User: What surface does this nanobody cover on its target, a GNAT family N-acetyltransferase from Ruoffia?

Target: MLINLVDKDPDVIKAVADLWLTVNLEVHDFVDPAYWTSHYDDVLSAFHEANMVLYQEDNRLLGFVGMTGDYIAGIFIEKESRHRGIGSQLLTYLKSQHKSLTLSVYSRNSQAIQFYKRHGFQFIEECLDEETQEREWLMTWTTT

Starting nanobody: EVQLVESGGGLVQAGGSLRLSCVASGISYSLPHMAWYRQPPGNERDWVATIKDFIATYADSVKGRFTVSRDNAKNTLYLQMNSLEPEDTATYYCWDRFRDIWGQGTLVTVSS

The two are predicted to dock like this:
């Protein structure tokens, strides 16, 4: 079930931050784990102000998307819940609310890139992320 | 056309604070990867801080003193500079990494 997070319950925010960390450590294992762990407290704090849409079942967080305006800061799905269309449901919801969406994705995350391409996102630019030393793609989707 | 315009520079005494703004125009969506750079007089441009997604990162020389933030409703990037030192004297630039677009710069002078 999709939930726009309005009430920033500290326990919910912690669950979101924990999922953010777990998914990044697993999916972006080509980035030094210390990058993710060292930023956990800052990200936890930032989530109190972020626009988030959660996917929950029986009060269990299975995935979420974090937004700043039309920018997708990330879509994060619990490992055991992947391939159930949760990411597609989150993204389809976002497309219903926006005229355009933008994101950045590490070029080495080929699975995410294929997912975004399948959902109509197009490559715009590549840059080097100096902090992680990994290349990233800027991708955009626009409604017609 | 996308333009970045910095403001908020000026003369400040050591130990003081200053808040810089960078306003983006000509764009219909939030800029995903923004940074602050500075160029001390007679020197090369140095990285100061980056904001990406929910993560802000800082050069060692400014950690704990500078804070980067943004207001998406205003397409504005901020740099809050506290405990300023004479070595922070520079022209400060905002940068959109993906489009390789720079602002014109705003001068910060920190007197001893």
């Amino acid at each position: 079930m999709l939930i726009n997070l309005v009430d920033k319950d500290p326990d919910v925010i912690k669950a979101v931050a924990d999922l953010w960390l777990t998914v990044n450590l697993e999916v972006h294992d080509f980035v030094d784990p210390a990058y993710w762990t060292s930023h956990y407290d800052d990200v936890l704090s930032a989530f109190h102000e972020a626009n988030m849409v959660l996917y929950q079942e029986d009060n269990r967080l299975l995935g979420f998307v974090g937004m700043t305006g039309d920018y997708i800061a990330g879509i994060f799905i619990e490992k055991e819940s992947r391939h159930r269309g949760i990411g597609s449901q989150l993204l389809t919801y976002l497309k219903s609310q926006h005229k355009s969406l933008t994101l950045s994705v590490y070029s080495r995350n080929s699975q995410a890139i294929q997912f975004y391409k399948r959902h109509g996102f197009q490559f715009i630019e590549e840059c080097l992320d100096e902090e992680t030393q990994e290349r990233e793609w800027l991708m955009t989707w626009t409604t017609t | 056309e996308v333009q970045l315009v910095e403001s908020g520079g000026g003369l400040v005494q050591a130990g003081g604070s200053l808040r810089l703004s960078c306003v983006a125009s000509g764009i219909s969506y939030s800029l995903p990867h923004m940074a602050w750079y500075r160029q001390p007089p007679g020197n090369e441009r140095d990285w100061v801080a980056t904001i990406k997604d929910f993560i802000a990162t800082y050069a060692d020389s400014v950690k704990g003193r500078f804070t980067v933030s943004r207001d998406n409703a205003k397409n504005t990037l901020y740099l809050q500079m506290n405990s300023l030192e004479p070595e922070d004297t520079a022209t400060y630039y905002c940068w959109d990494r993906f489009r390789d677009i720079w602002g014109q710069g705003t001068l910060v002078t920190v007197s001893s």

Model: It covers a pocket between helices and strands, lined by the target's Ala46, Phe47 and Ala73, the neighboring strand surface around Tyr71 and Leu138, and an acidic stretch from Glu125 to Glu136. All structures and outcomes here are computed, so the verdicts reflect predictions and not measured affinities. Numbering runs sequentially along each chain, without an antibody scheme. Swapped residues are the nanobody's, and their partners are the target's.

User: What about phenylalanine in place of Asp53, tryptophan in place of Phe54 and tyrosine in place of Arg97?

Model: In CDR2, Asp53 hydrogen-bonds to Tyr71 and Phe54 sits in the pocket. In CDR3, Arg97 touches Cys127 and Leu128 and forms a salt bridge with Asp129. The variant is predicted to boost binding greatly and becomes the baseline. The pose shifts: Phe53 lies against Thr68, Tyr71, Ile72 and Ala73, Trp54 reaches Val43, and Tyr97 hydrogen-bonds to Glu136. Burying larger rings probably helps, though no single swap can take the credit.

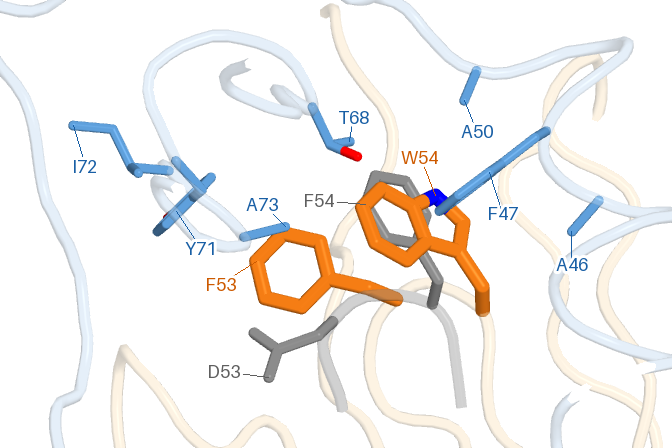
Tryptophan in place of Phe54 and phenylalanine in place of Asp53, with old side chains gray, new ones orange and target residues, including Phe47, Tyr71 and Ala73, blue. Each close-up shows one of several predicted models, with close polar atoms joined by dashes; the discussion ignores those that don't recur across predictions.

User: And aspartate in place of Phe53, with tyrosine in place of Phe98?

Model: Phe53 covers the Thr68 to Ala73 patch, while Phe98, in CDR3, rests on Tyr71, Thr102, Leu103, Ser104 and Leu138. This pair is predicted to weaken binding. The nanobody repositions, Asp53 gives up Thr68 and Ile72, and Tyr98 hydrogen-bonds to Ser104 and Glu136. Those bonds may not repay the lost packing.

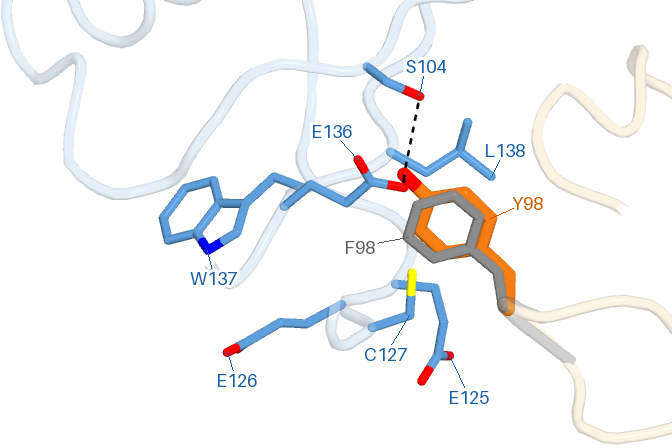
Tyrosine in place of Phe98 near the target's Ser104 and Glu136, with the old binder laid onto the new pose.

User: How about leucine in place of both Thr57 and Phe98?

Model: Thr57, in CDR2, touches Glu131, and Phe98 spans Tyr71 to Leu138. The variant underperforms badly in silico. No reliable pose emerges, so contacts cannot explain the result, though leucine may cover that strand surface less well than a flat ring.

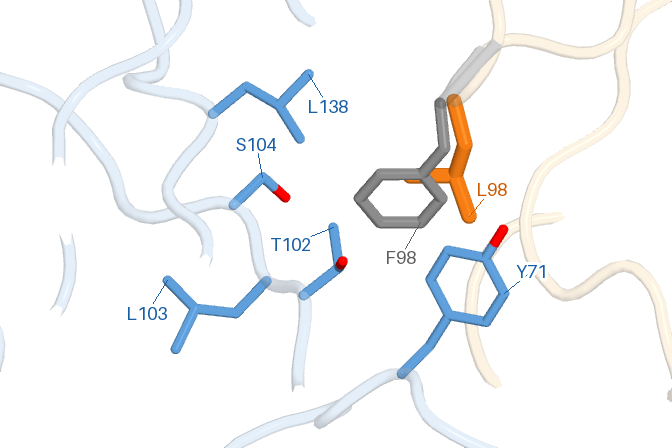
Leucine in place of Phe98 near the target's Tyr71 and Leu138, with the variant laid onto the earlier pose.

User: Proline in place of Thr57 and tyrosine in place of Arg99?

Model: Thr57 leans on Glu131, and CDR3's Arg99 hydrogen-bonds to Tyr71. Together the swaps are predicted to be strongly deleterious. The model cannot place the nanobody with confidence. Proline might distort the backbone, but either swap could be responsible.

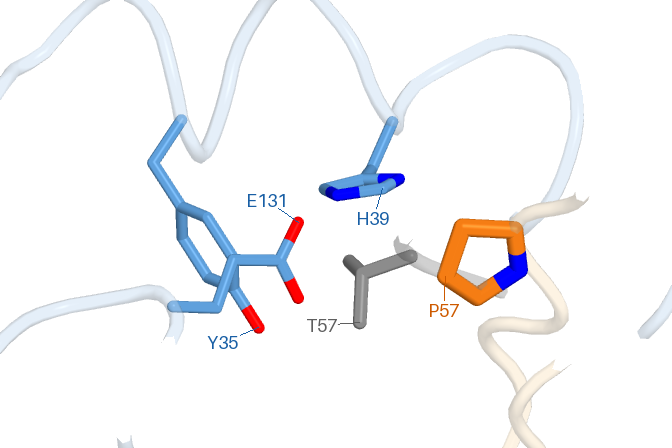
Proline in place of Thr57, with the target's Tyr35, His39 and Glu131.

User: What happens with asparagine in place of Thr57 and lysine in place of Tyr97?

Model: Thr57 meets Glu131, while Tyr97 contacts Ser104 and Cys127 and bonds to Glu136. The combination is expected to reduce affinity. Asn57 adds hydrogen bonds to Tyr35 and His39, and Lys97 pairs with Glu136, but the nanobody's Phe98 loses Thr102 and Leu103. Exposed polar links must compete with water and may not offset that loss.

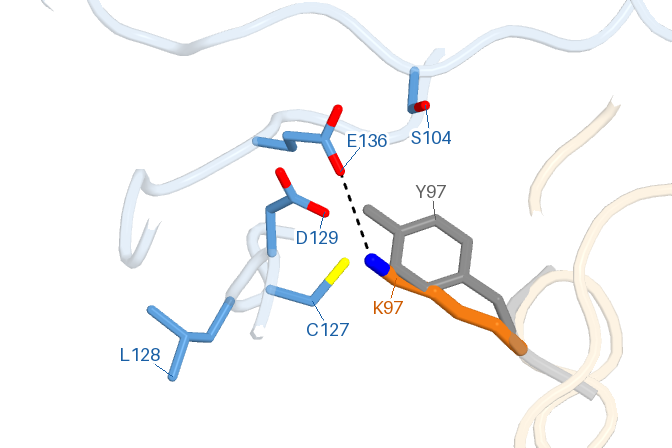
Lysine in place of Tyr97, near the target's Cys127 and Glu136.

User: Suppose lysine in place of Tyr97 comes with aspartate in place of Phe53?

Model: Tyr97 sits by Cys127 and Glu136, and Phe53 on the patch around Tyr71. This variant is predicted to diminish binding. In an altered pose, Lys97 forms a salt bridge with Asp129, and Asp53 keeps only Tyr71. Both resemble the starting contacts, suggesting that charge pairing does not make up for the ring at 53.

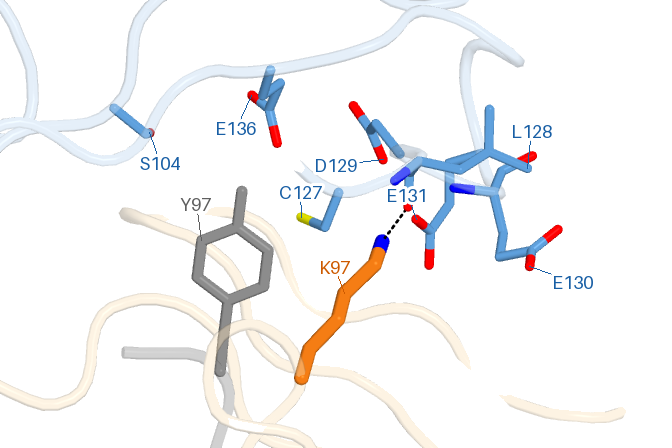
Lysine in place of Tyr97, beside the target's Leu128 and Asp129.

User: Tryptophan in place of Pro32, tyrosine in place of Lys52 and histidine in place of Thr57?

Model: Pro32, in CDR1, nestles against Thr68 and Tyr71. CDR2's Lys52 forms salt bridges with Asp129 and Glu136, and Thr57 touches Glu131. A large drop in affinity is expected, and no dependable pose is found. Added bulk or the missing positive charge could be the cause.

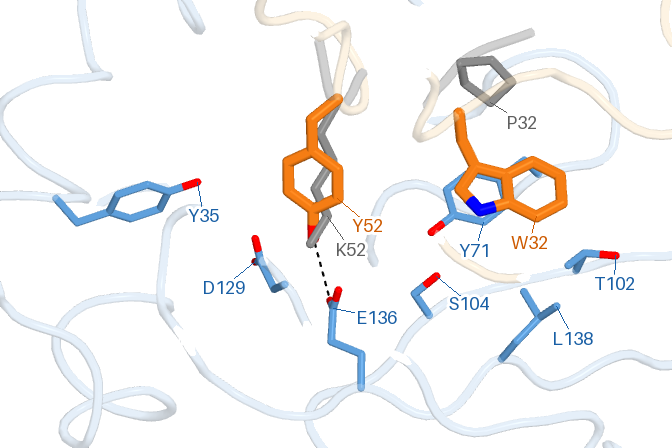
Tyrosine in place of Lys52 and tryptophan in place of Pro32, with the target's Tyr71, Asp129 and Glu136.

User: What about leucine in place of Phe53, alanine in place of Thr57 and arginine in place of Tyr97?

Model: The old residues contact the Tyr71 patch, Glu131, and Ser104, Cys127 and Glu136, respectively. The set is predicted to weaken binding sharply. The pose moves, Leu53 holds only Tyr71 and Ala73, Ala57 still touches Glu131, and Arg97 meets Cys127 without a salt bridge. Hydrophobicity alone may be insufficient at 53.

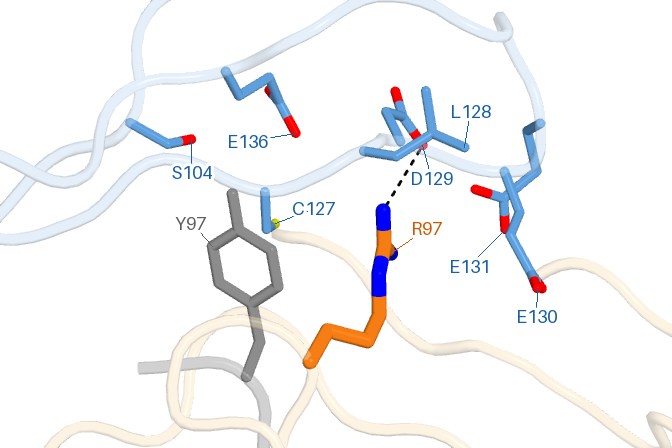
Arginine in place of Tyr97, near the target's Cys127, Asp129 and Glu136.

User: Arginine in place of Lys52, plus tyrosine in place of Phe98?

Model: Lys52 pairs with Asp129 and Glu136, and Phe98 lies on the strands. Although conservative, the swaps are predicted to be deleterious. Arg52 keeps the salt bridges and bonds to Ser104, while Tyr98 loses Leu103 and Ser104. The extra hydroxyl perhaps disturbs the ring's fit.

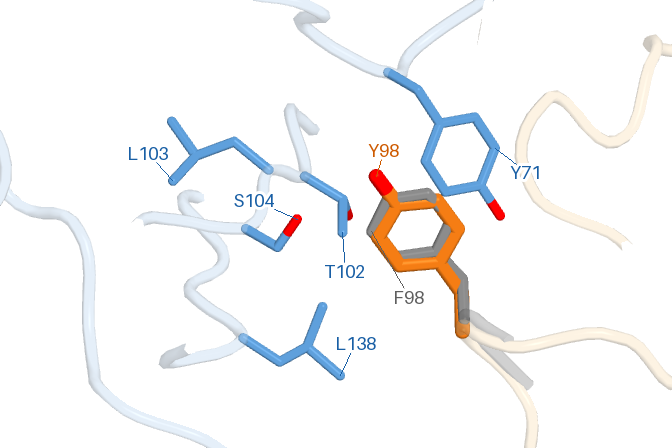
Tyrosine in place of Phe98, with the target's Tyr71, Thr102 and Leu138.

User: And tyrosine in place of His33, with serine in place of Thr57?

Model: His33, in CDR1, only grazes Asp129, and Thr57 rests on Glu131. This variant outperforms in silico and becomes the baseline. Tyr33 hydrogen-bonds to Glu136, and Ser57 retains Glu131. Tyrosine's longer reach toward a carboxylate is a plausible reason, though serine may contribute.

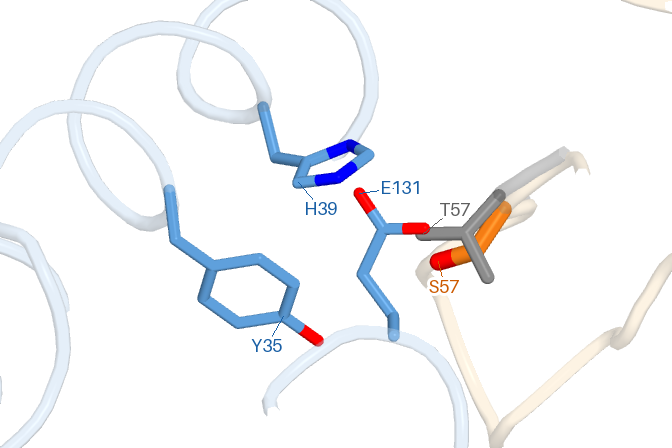
Serine in place of Thr57, with the target's Tyr35, His39 and Glu131.

User: Aspartate in place of Phe53, histidine in place of Tyr97 and tyrosine in place of Phe98?

Model: Phe53 and Phe98 both contact Tyr71 and its neighbors, while Tyr97 bonds to Glu136. Binding is predicted to diminish greatly. Asp53 loses Thr68 and Ile72, His97 turns to the Leu128 backbone, and Tyr98 leaves Tyr71 and bonds to Ser104 and Glu136. The nanobody's Tyr33 also loses its bond to Glu136. Trading packing for polar contacts again seems costly.

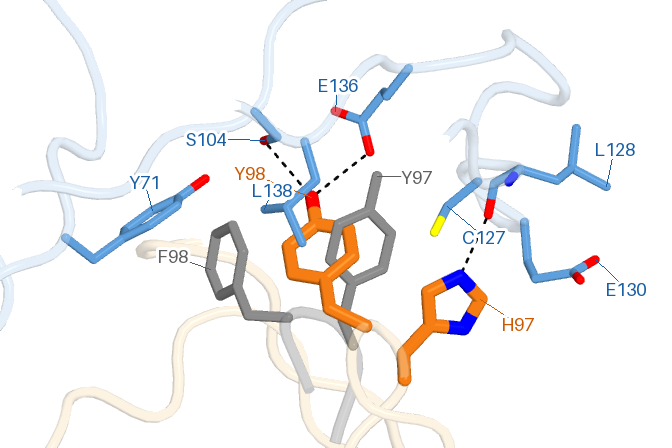
Tyrosine in place of Phe98 and histidine in place of Tyr97, near the target's Ser104, Leu128 and Glu136.

User: How does histidine in place of Ala56 fare with glutamate in place of Phe98?

Model: Ala56, in CDR2, brushes His39, and Phe98 covers the strand surface. The pair underperforms in silico. His56 only skims His39 and Asp42, and Glu98 loses Leu103 and Ser104. A carboxylate probably suits Leu138 and the acidic surroundings poorly.

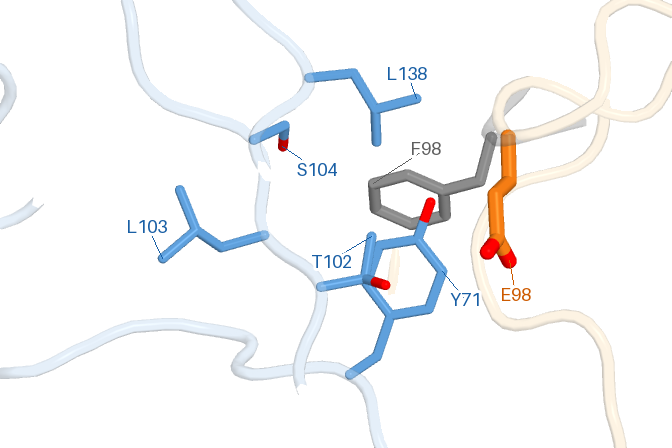
Glutamate in place of Phe98, with the target's Tyr71, Thr102 and Leu138.

User: Valine in place of both Trp54 and Tyr58?

Model: Trp54 fills the pocket, touching Trp20, Val43, Ala46, Phe47, Ala50, Gly66 and Ala73, whereas CDR2's Tyr58 hardly reaches Glu131. These swaps are expected to reduce affinity substantially. Val54 retains only Val43 and Ala46, and Val58 has no stable partner. The underfilled pocket is the likelier cause.

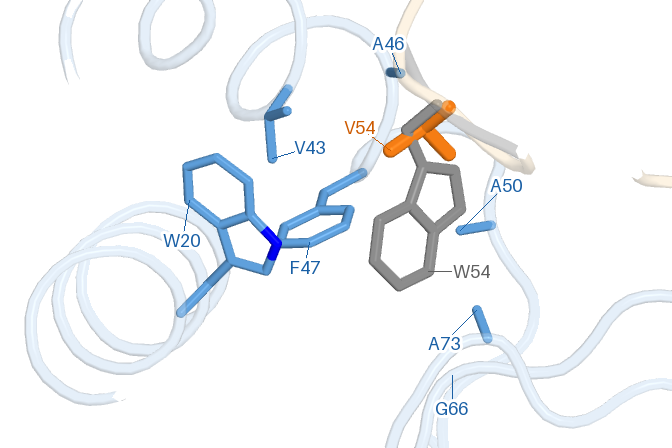
Valine in place of Trp54, with the target's Trp20, Val43, Ala46 and Phe47.

User: Proline in place of Tyr29, histidine in place of Tyr33 and aspartate in place of Phe53?

Model: CDR1's Tyr29 touches Tyr71, as does Phe53, and Tyr33 bonds to Glu136. The result is predicted to be highly deleterious. Pro29 makes no lasting contact, His33 scarcely reaches Glu136, and Asp53 bonds to Tyr71 but covers less of its patch. The losses probably add up.

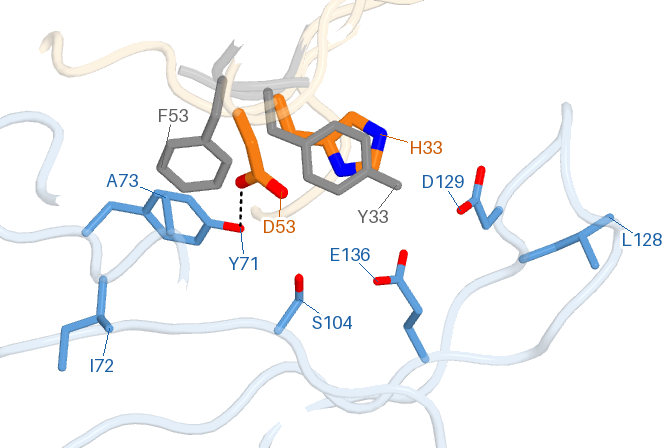
Aspartate in place of Phe53 and histidine in place of Tyr33, near the target's Tyr71, Ala73 and Glu136.

User: What about isoleucine in place of Phe53 and glutamate in place of Asp100?

Model: Phe53 spans Thr68 to Ala73, and CDR3's Asp100 sits near the similarly charged Glu125. The variant falls far behind in silico. Glu100 loses steady contact, Ile53 keeps only Tyr71 and Ala73, and the nanobody shifts, breaking its Tyr33 bond to Glu136. Like leucine, isoleucine seems a poor substitute for the ring.

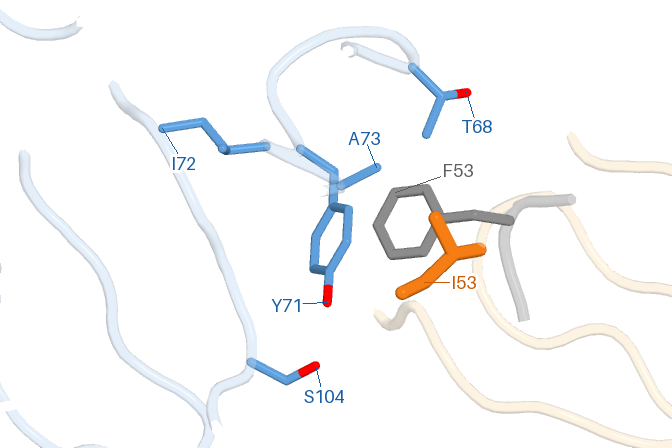
Isoleucine in place of Phe53, with the target's Thr68, Tyr71 and Ala73.

User: Methionine in place of Ser57 and leucine in place of Phe98?

Model: Ser57 touches Glu131, and Phe98 reaches from Tyr71 to Leu138. Much weaker binding is predicted. In a changed pose, Met57 adds His39, but Leu98 touches only Cys127, and the framework's Tyr37 and Trp47 lose packing against Glu130. Either swap could unseat the nanobody.

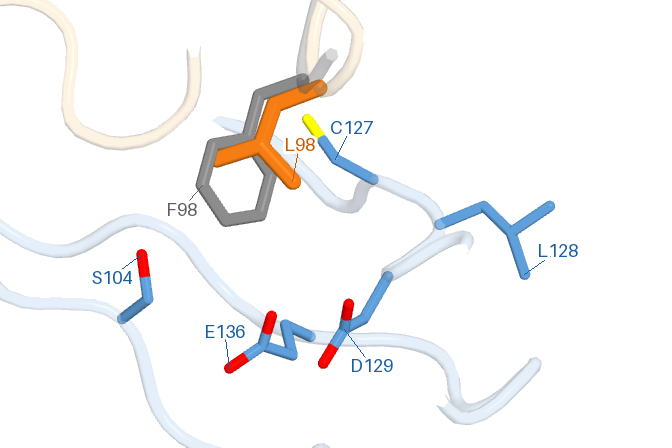
Leucine in place of Phe98 near the target's Cys127, with the old binder laid onto the new pose.

User: Leucine in place of Ala56, histidine in place of Tyr97 and tyrosine in place of Phe98?

Model: Ala56 grazes His39, Tyr97 bonds to Glu136, and Phe98 lies on the strands. The trio is predicted to diminish binding severely. Leu56's backbone bonds to His39, His97 keeps only Cys127, and Tyr98 bonds to Ser104 but loses Thr102 and Leu103. The nanobody's Tyr33 switches from Glu136 to Asp129. Poorer seating at 98 may again contribute.

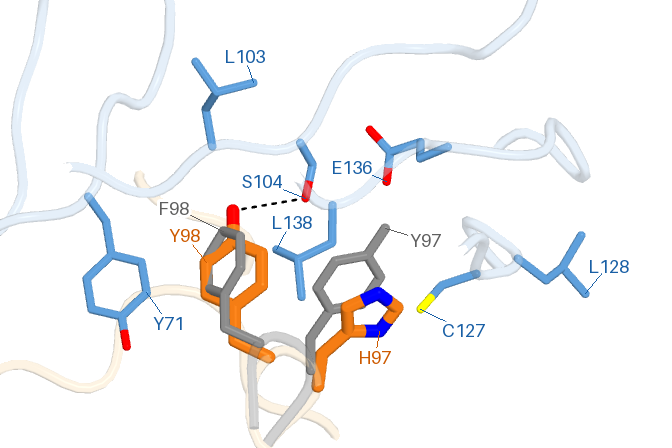
Tyrosine in place of Phe98 and histidine in place of Tyr97, with the target's Tyr71, Ser104 and Cys127.

User: And glutamine in place of Tyr58, with valine in place of Tyr97?

Model: Tyr58 just brushes Glu131, while Tyr97 contacts Ser104, Cys127 and Glu136. The pair is expected to enhance affinity and becomes the baseline. Gln58 has no steady partner, and Val97 only skims Cys127 and Leu138. These contacts do not explain the gain, but Tyr97 appears dispensable.

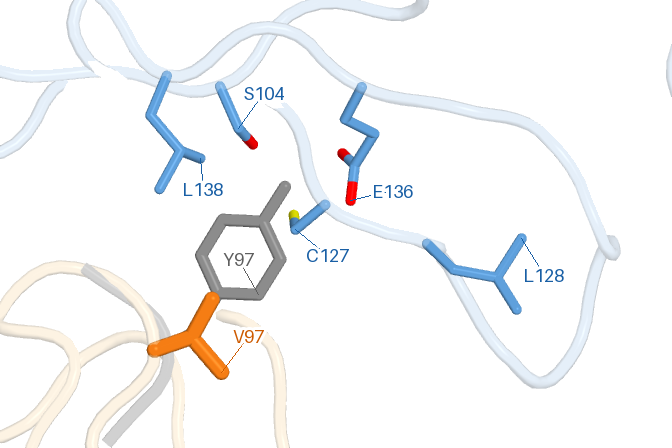
Valine in place of Tyr97, near the target's Cys127 and Leu138.

User: Which design is best overall, and what does this target want?

Model: That last variant, with Tyr33, Phe53, Trp54, Ser57, Gln58 and Val97, far outperforms the start in silico and has a confidently modelled interface.

Final nanobody: EVQLVESGGGLVQAGGSLRLSCVASGISYSLPYMAWYRQPPGNERDWVATIKFWIASQADSVKGRFTVSRDNAKNTLYLQMNSLEPEDTATYYCWDVFRDIWGQGTLVTVSS

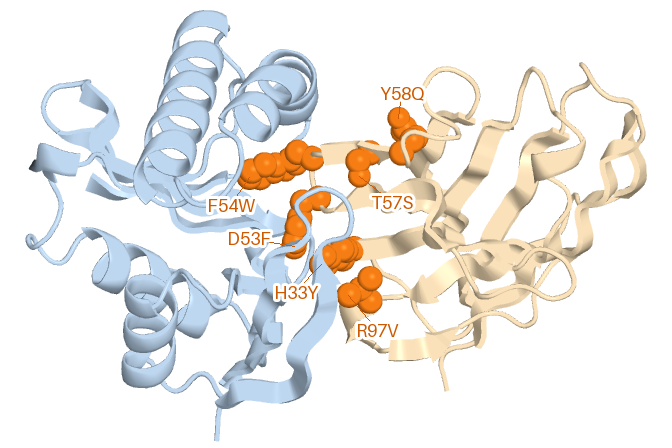
The final complex, with the target pale blue, the nanobody pale orange and side chains differing from the start as orange spheres.

The predictions favor three aromatic anchors on the nanobody: tryptophan at 54 in the helix-lined pocket, phenylalanine at 53 on the Thr68 to Ala73 patch, and phenylalanine at 98 between Tyr71 and Leu138. The nanobody's Pro32 and Ile55 add packing nearby. Facing the target's acidic stretch, the favored residues are lysine at 52 for Asp129 and Glu136, tyrosine at 33 for Glu136, and a small hydroxyl side chain at 57 for Glu131, supported by the framework's Tyr37 and Trp47. Positions 58 and 97 seem to need little direct contact.

Because swaps always come in groups, individual preferences remain inferences. Still, the predictions argue against shrinking the anchors, putting acids at 53 or 98, adding a hydroxyl at 98 or bulk at 57, and giving up close packing for extra polar contacts.